Designing an antibody Fv against a Levilactobacillus helix-turn-helix transcriptional regulator

Target sequence: MVRKGFPLNRDYVSKPGEILAESLAALGISPGELAHRTATSPDYVAAVLRGDAQITVAFAENLAGIIEMKPAFWLRLDKNYQYFRQHGREMPPHLKK

Starting heavy and light variable domains, each numbered sequentially: VH: DVQLKQSGPGLVQPSQSLSITCTVSGFSLTSYGIHWVRQSPGKGLEWLGVILINGNTRYNAAFISRLTISKDNSKSQVFFKMNSLQANDTGIYYCGREGTVFALAYWGQGTSVTVSS VL: DIQMTQTTSSLSASLGDRVTISCRASQDVAGWLNWYQQKPDGTVKLLIYYASRLQSGVPSRFSGSGSGTDYSLTISNLEQEDIATYFCQQTWYFPLTFGGGTKLEIK

All structures and effects on binding here are a model's best guesses, computed rather than measured.

1. What is your verdict on heavy I53V with heavy R58E: help, hindrance or neither? A major predicted hindrance. In the template, initially the starting design, these CDR-H2 residues reach the target: I53 rests on its A26, while R58 hydrogen-bonds to its G28 backbone and salt-bridges to its E33. The mutant has no reliable pose. Facing one carboxylate with another is a plausible cause, though the mutations are not separated.

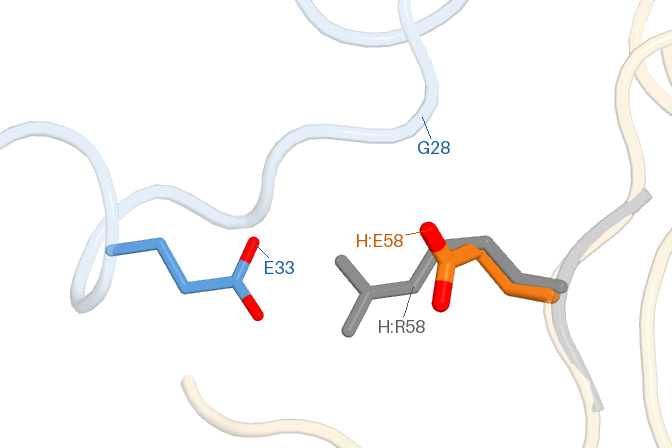
Heavy R58E overlaid on the template's pose near target G28 and E33, with the old side chain gray, the new one orange and the target blue. Throughout, dashed lines are the polar contacts of just the one model drawn; the text counts only contacts that most of the models share.

2. Would heavy E98K with light F94I bind more weakly or more strongly than the template? Far more weakly, the model suggests. Heavy E98 in CDR-H3 grazes target A25, and light F94 in CDR-L3 covers target loop residues G28 and S30. The mutant finds no dependable placement, so the charge reversal, the lost ring or both could be responsible.

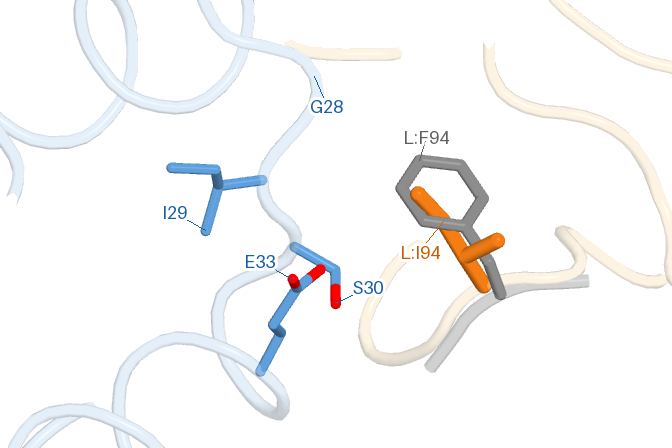
Light F94I with target G28, I29, S30 and E33.

3. Gain, loss or no change from heavy F102Y? No predicted change. This CDR-H3 ring lies against target A25, I29 and S30, where a helix runs into a loop. Tyrosine keeps A25 and I29 and hydrogen-bonds to the target's L24 and I29 backbone. Losing the S30 contact, and light F94's contact with target G28, may offset those bonds.

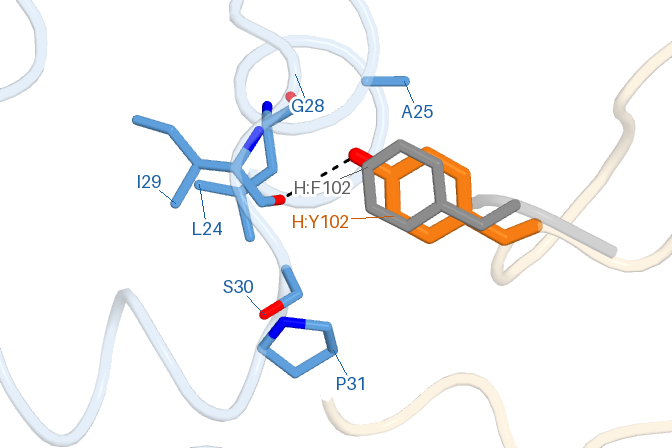
Heavy F102Y with target L24, A25, I29 and S30.

4. Does heavy I53D with light Y93L strengthen the hold on the target? No, predicted binding falls sharply. Heavy I53 touches target A26, while light Y93 in CDR-L3 lies against target G32 and E33 and bonds to the G32 backbone. The mutant cannot be placed with confidence. Aspartate may suit a nonpolar contact poorly, and leucine has no side-chain hydrogen bond to offer.

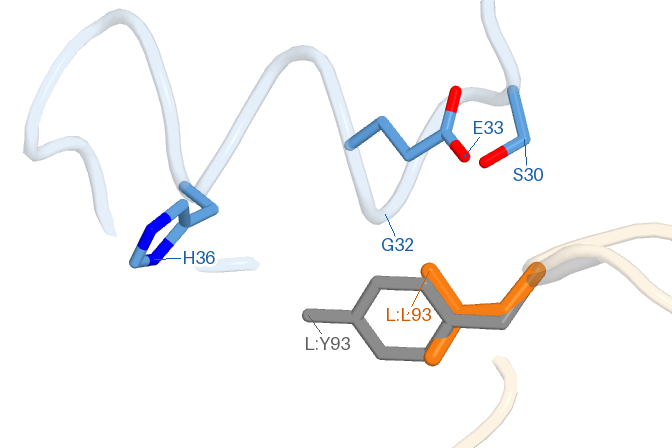
Light Y93L overlaid on the template's pose near target S30, G32 and E33.

5. Is heavy F102Y with light Y93D a help, a hindrance or neither? A predicted help, and this mutant becomes the template. Heavy Y102 again bonds to the target's L24 and I29 backbone. Light D93 trades tyrosine's contacts for a hydrogen bond to target S30, despite the like charge of target E33 nearby, and heavy I53 leaves target A26. Since F102Y alone is neutral, Y93D appears to matter, by itself or in partnership.

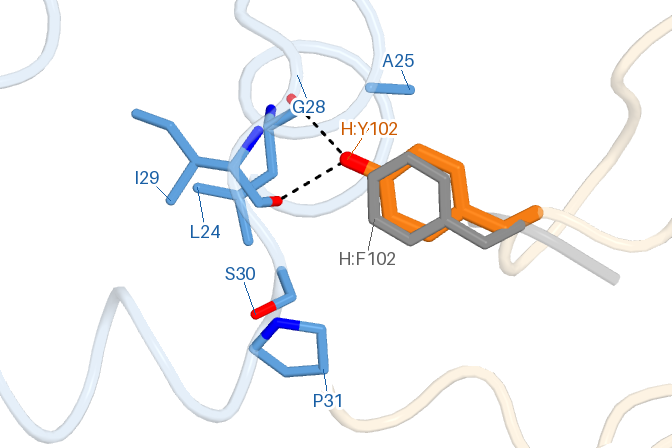
Heavy F102Y with target L24, A25, G28 and I29.

6. Weaker or stronger with heavy Y102E and light D93P? Much weaker, by prediction. The template's bonds from heavy Y102 to target L24 and I29, and from light D93 to target S30, give way to an uncertain pose. Glutamate removes a ring, while proline removes a hydrogen-bonding side chain and constrains the loop's backbone. This mutant alone cannot apportion the blame.

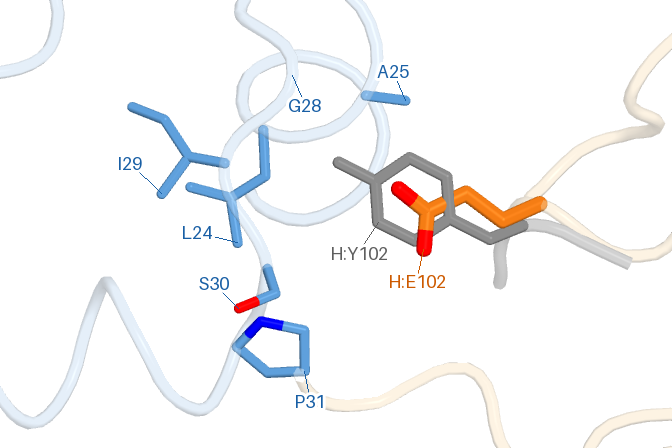
Heavy Y102E overlaid on the template's pose near target L24, A25 and I29.

7. Does heavy E98N bring a gain, a loss or no change? A computed gain, and it joins the template. Glutamate only brushes target A25, whereas asparagine hydrogen-bonds to its backbone. An amide can donate to a carbonyl, which a charged carboxylate cannot, and that probably helps. Heavy Y102 also gains contact with target G28, and light W32 with target A21.

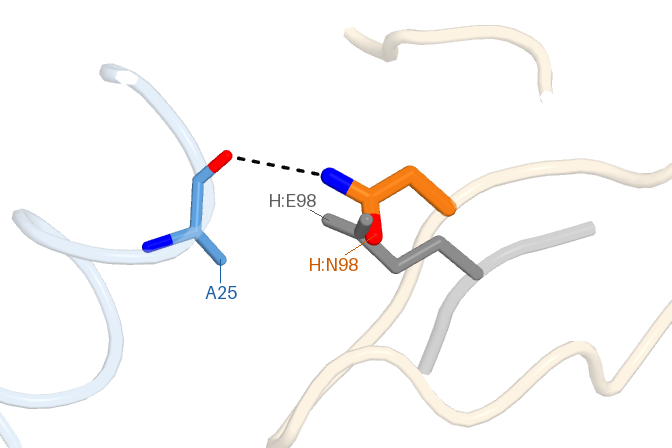
Heavy E98N with target A25.

8. Does light R53L with light T91I tighten binding? No, the model expects it to loosen greatly. Light R53 in CDR-L2 skims target E18, and leucine makes no lasting contact. Light 91 in CDR-L3 just reaches target P31 either way. The contacts gained with heavy E98N all disappear, so the damage may be indirect.

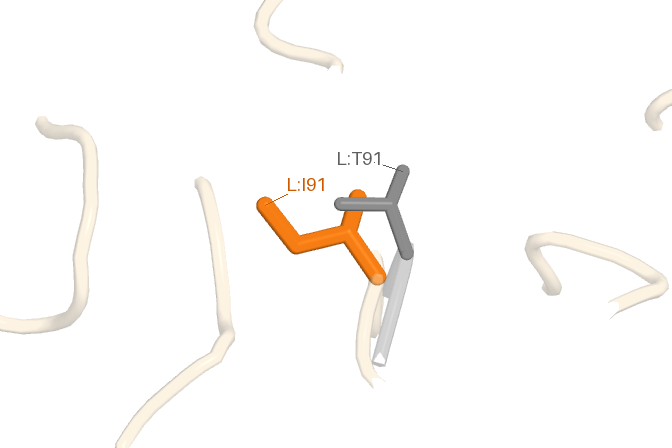
Light T91I, with no target residue near enough to draw.

9. How would you judge heavy L52F with light T91S? A serious hindrance in the prediction. Heavy L52 in CDR-H2 fits against target L27 and G28, but phenylalanine keeps only G28. Light S91, like threonine, hardly meets target P31. Heavy N98 loses its bond, and light W32 and F94 lose target A21 and G28, respectively. Perhaps the bulkier ring shifts the fit.

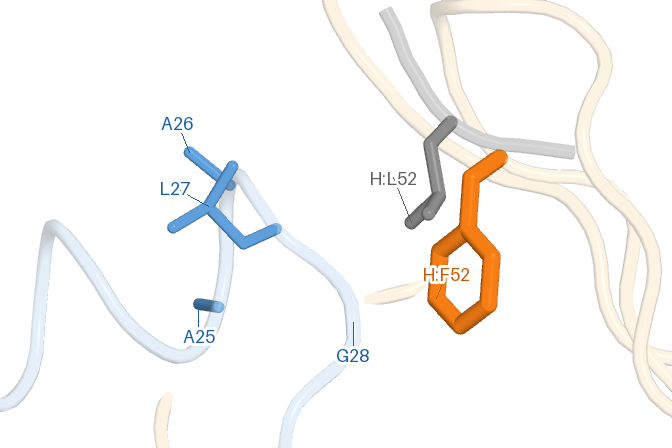
Heavy L52F with target A26, L27 and G28.

10. Would heavy Y32L with light W92Y bind more weakly or more strongly? Much more weakly, as modelled. Heavy 32 in CDR-H1 has no stable target contact either way. Light W92 in CDR-L3 spans target P31, G32, P42 and A46. Tyrosine retains the main-chain bonds to target S30 and G32 but misses A46, and contacts with target L27 and A21 vanish elsewhere, although light Y50 gains target R50. Reduced coverage or altered heavy-loop support could be responsible.

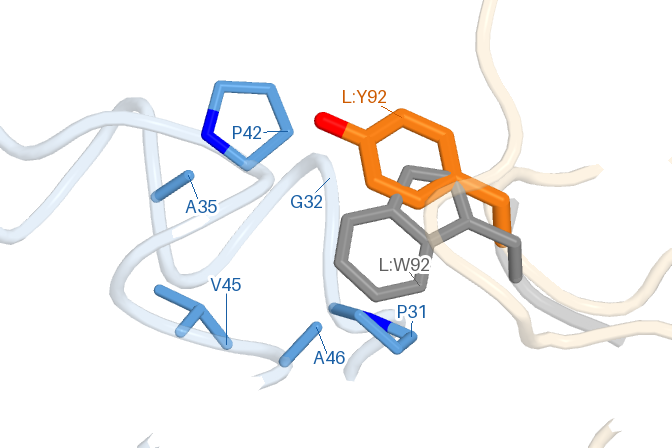
Light W92Y with target P31, G32, P42 and A46.

11. Gain, loss or no change from light W32M with light T91I? A predicted gain, and both enter the template. In CDR-L1, light W32 touches target A21, P31 and L49, while methionine touches P31 and A46. Light I91 still only grazes target P31. Heavy I53, heavy Y102 and light A30 pick up target A26, P31 and P42, respectively, although some contacts go, including heavy N98's bond. The flexible methionine may let the surfaces settle together, but neither mutation is tested alone.

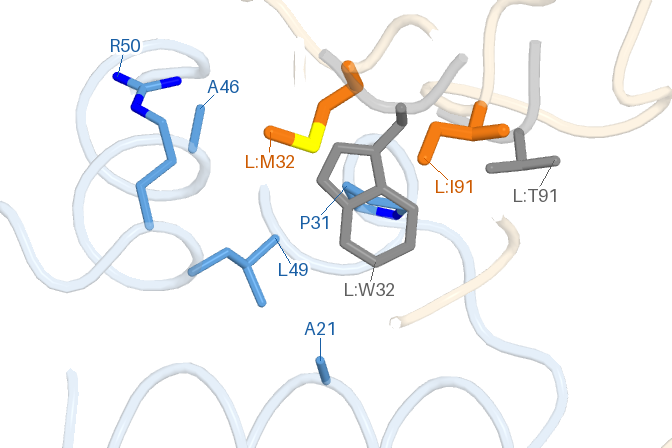
Light W32M and T91I with target A21, P31, A46 and L49.

12. Does heavy I53M with light W92Q improve the grip? No, the computed grip is far weaker. Heavy M53 preserves the contact with target A26. Light Q92 keeps tryptophan's main-chain bonds and its contact with target G32, but gives up target P31, A35 and P42. Heavy Y102 also leaves target P31. This suggests that the nonpolar patch needs a broad ring as well as backbone pairing.

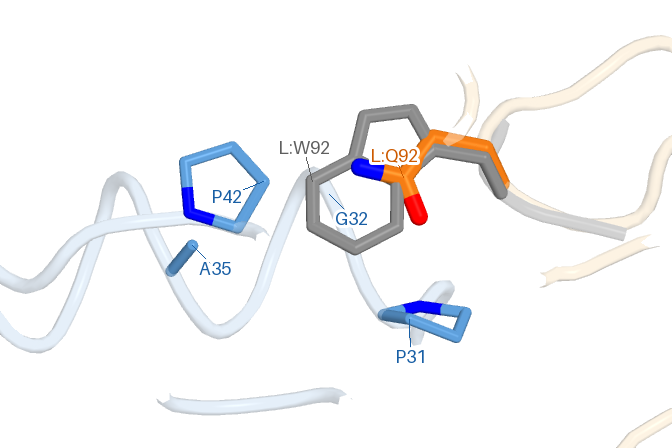
Light W92Q with target P31, G32, A35 and P42.

13. Help, hindrance or neither from light Y50I with light R53A? A predicted hindrance. In CDR-L2, light Y50 lies against target L49 and R50, and light R53 now touches target R50 and bonds to its backbone. Isoleucine keeps only R50, and alanine loses touch. Light M32 picks up target L49, apparently too little to compensate for the shorter side chains.

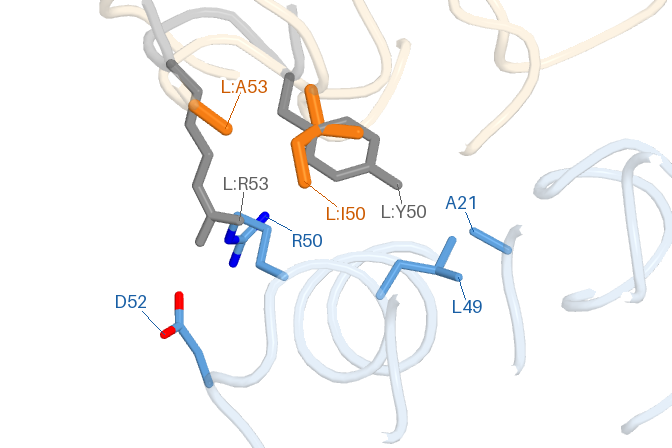
Light Y50I and R53A with target L49 and R50.

14. Is binding weaker or stronger with heavy Y102I and light A30V? Probably neither, as the predictions are roughly equal. Heavy I102 loses tyrosine's hydrogen bonds and keeps only target A25. Light V30 in CDR-L1 adds target A46 to alanine's contact with target P42. Heavy T100 also meets target E18 and E22, and light M32 meets target L49, so gains may balance losses.

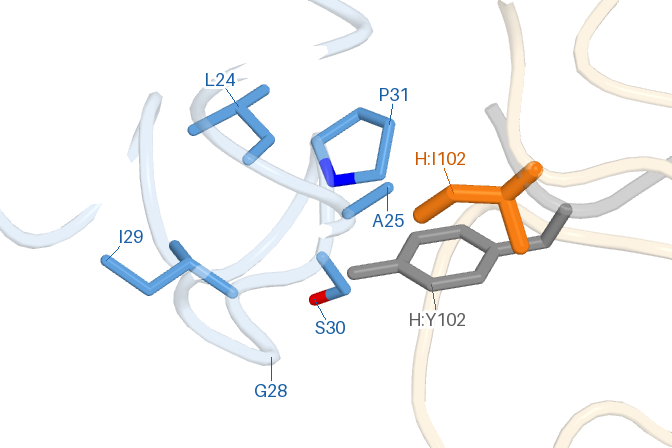
Heavy Y102I with target L24, A25, I29 and P31.

15. Gain, loss or no change from heavy Y102F with light A30Y? No real change is predicted. Heavy F102 covers target A25, I29 and P31 without tyrosine's hydrogen bonds, suggesting that these are dispensable. Light Y30 keeps target P42 and adds target D43. Light D28 no longer sits near that like charge, but light M32 loses target P31.

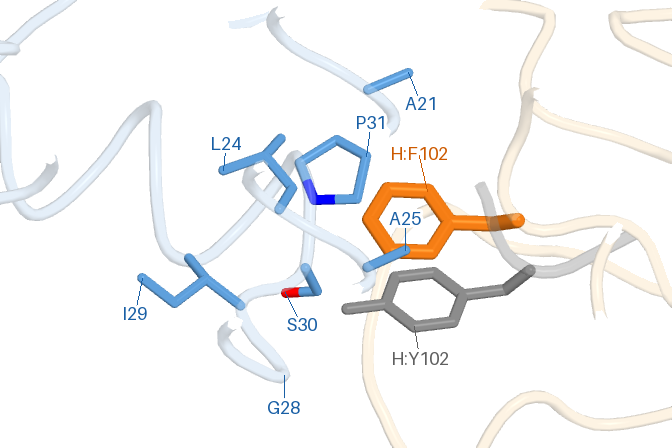
Heavy Y102F with target A25, I29 and P31.

16. Does heavy I53T strengthen binding? No, modelled binding stays about where it was. Isoleucine rests on target A26, and the smaller threonine scarcely reaches it, so this contact seems to contribute little.

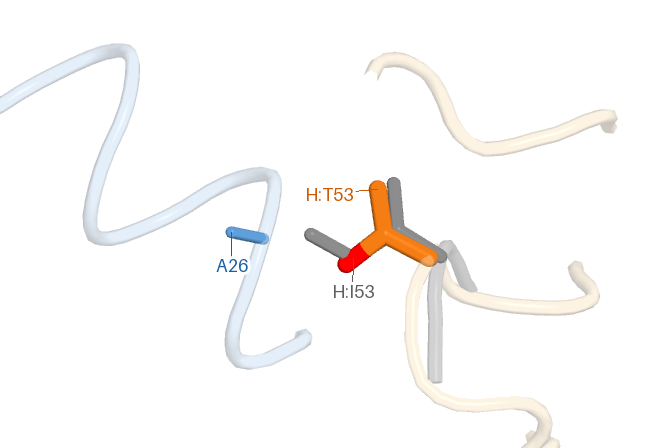
Heavy I53T with target A26.

17. What is your verdict on light A30L with light F94W? Neither help nor hindrance, by prediction. Light L30 keeps target P42 and adds target D43. Light W94 retains phenylalanine's contacts with target G28 and S30 and adds hydrogen bonds to target E33 and the G28 backbone. Light M32 swaps target P31 for L49. The contacts do not explain why the extra bonds bring no benefit.

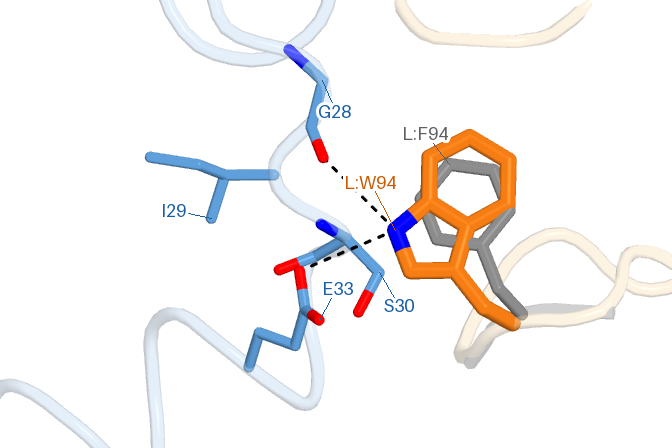
Light F94W with target G28, S30 and E33.

18. Would heavy Y102E bind more weakly or more strongly than the template? About equally, the model says. Glutamate keeps only target A25, losing tyrosine's hydrogen bonds and its contacts with target I29 and P31. The rest of the interface apparently suffices. This casts suspicion on light D93P in mutant 6, although the template has changed since then.

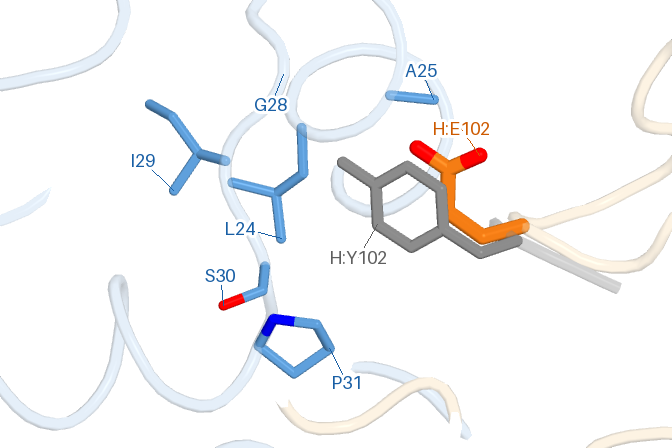
Heavy Y102E with target L24, A25, I29 and P31.

The best design is mutant 11, carrying heavy E98N and F102Y and light W32M, T91I and Y93D. Its modelled interface is confident, and its predicted binding is far better than the starting design's.

Final sequences: VH: DVQLKQSGPGLVQPSQSLSITCTVSGFSLTSYGIHWVRQSPGKGLEWLGVILINGNTRYNAAFISRLTISKDNSKSQVFFKMNSLQANDTGIYYCGRNGTVYALAYWGQGTSVTVSS VL: DIQMTQTTSSLSASLGDRVTISCRASQDVAGMLNWYQQKPDGTVKLLIYYASRLQSGVPSRFSGSGSGTDYSLTISNLEQEDIATYFCQQIWDFPLTFGGGTKLEIK

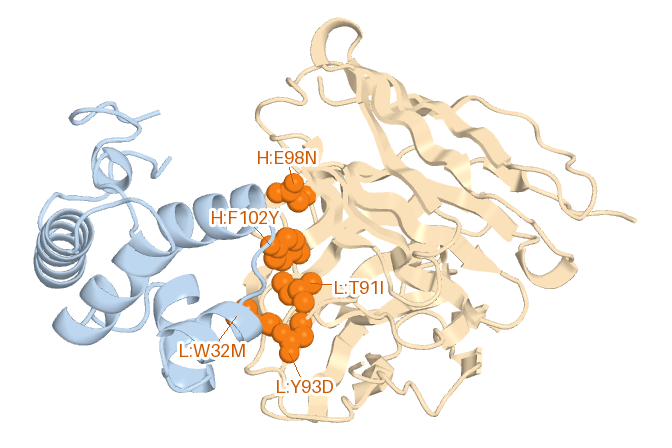
The final complex, with the target pale blue, the binder pale orange and the side chains changed from the start as orange spheres.

The predictions favor a binder that grips the target's G28–S30 loop and the helices around it. They favor tryptophan at light 92 over target P31, G32, A35 and P42, aspartate at light 93 bonding to target S30, and an aromatic ring at light 94. On the heavy chain, they favor L52 against target G28, R58 opposite target E33, and asparagine over glutamate at 98. Light M32 with I91 suits the target's P31 region, while light Y50 and R53 hold the helix end at target L49 and R50.

In the later template, heavy 102 and light 30 accept varied side chains, and heavy 53 accepts threonine. The predictions argue against an acid at heavy 58, lysine at heavy 98, a bulky ring at heavy 52, proline or leucine at light 93, and smaller side chains at light 50, 53, 92 or 94, though each of these warnings comes from paired mutations.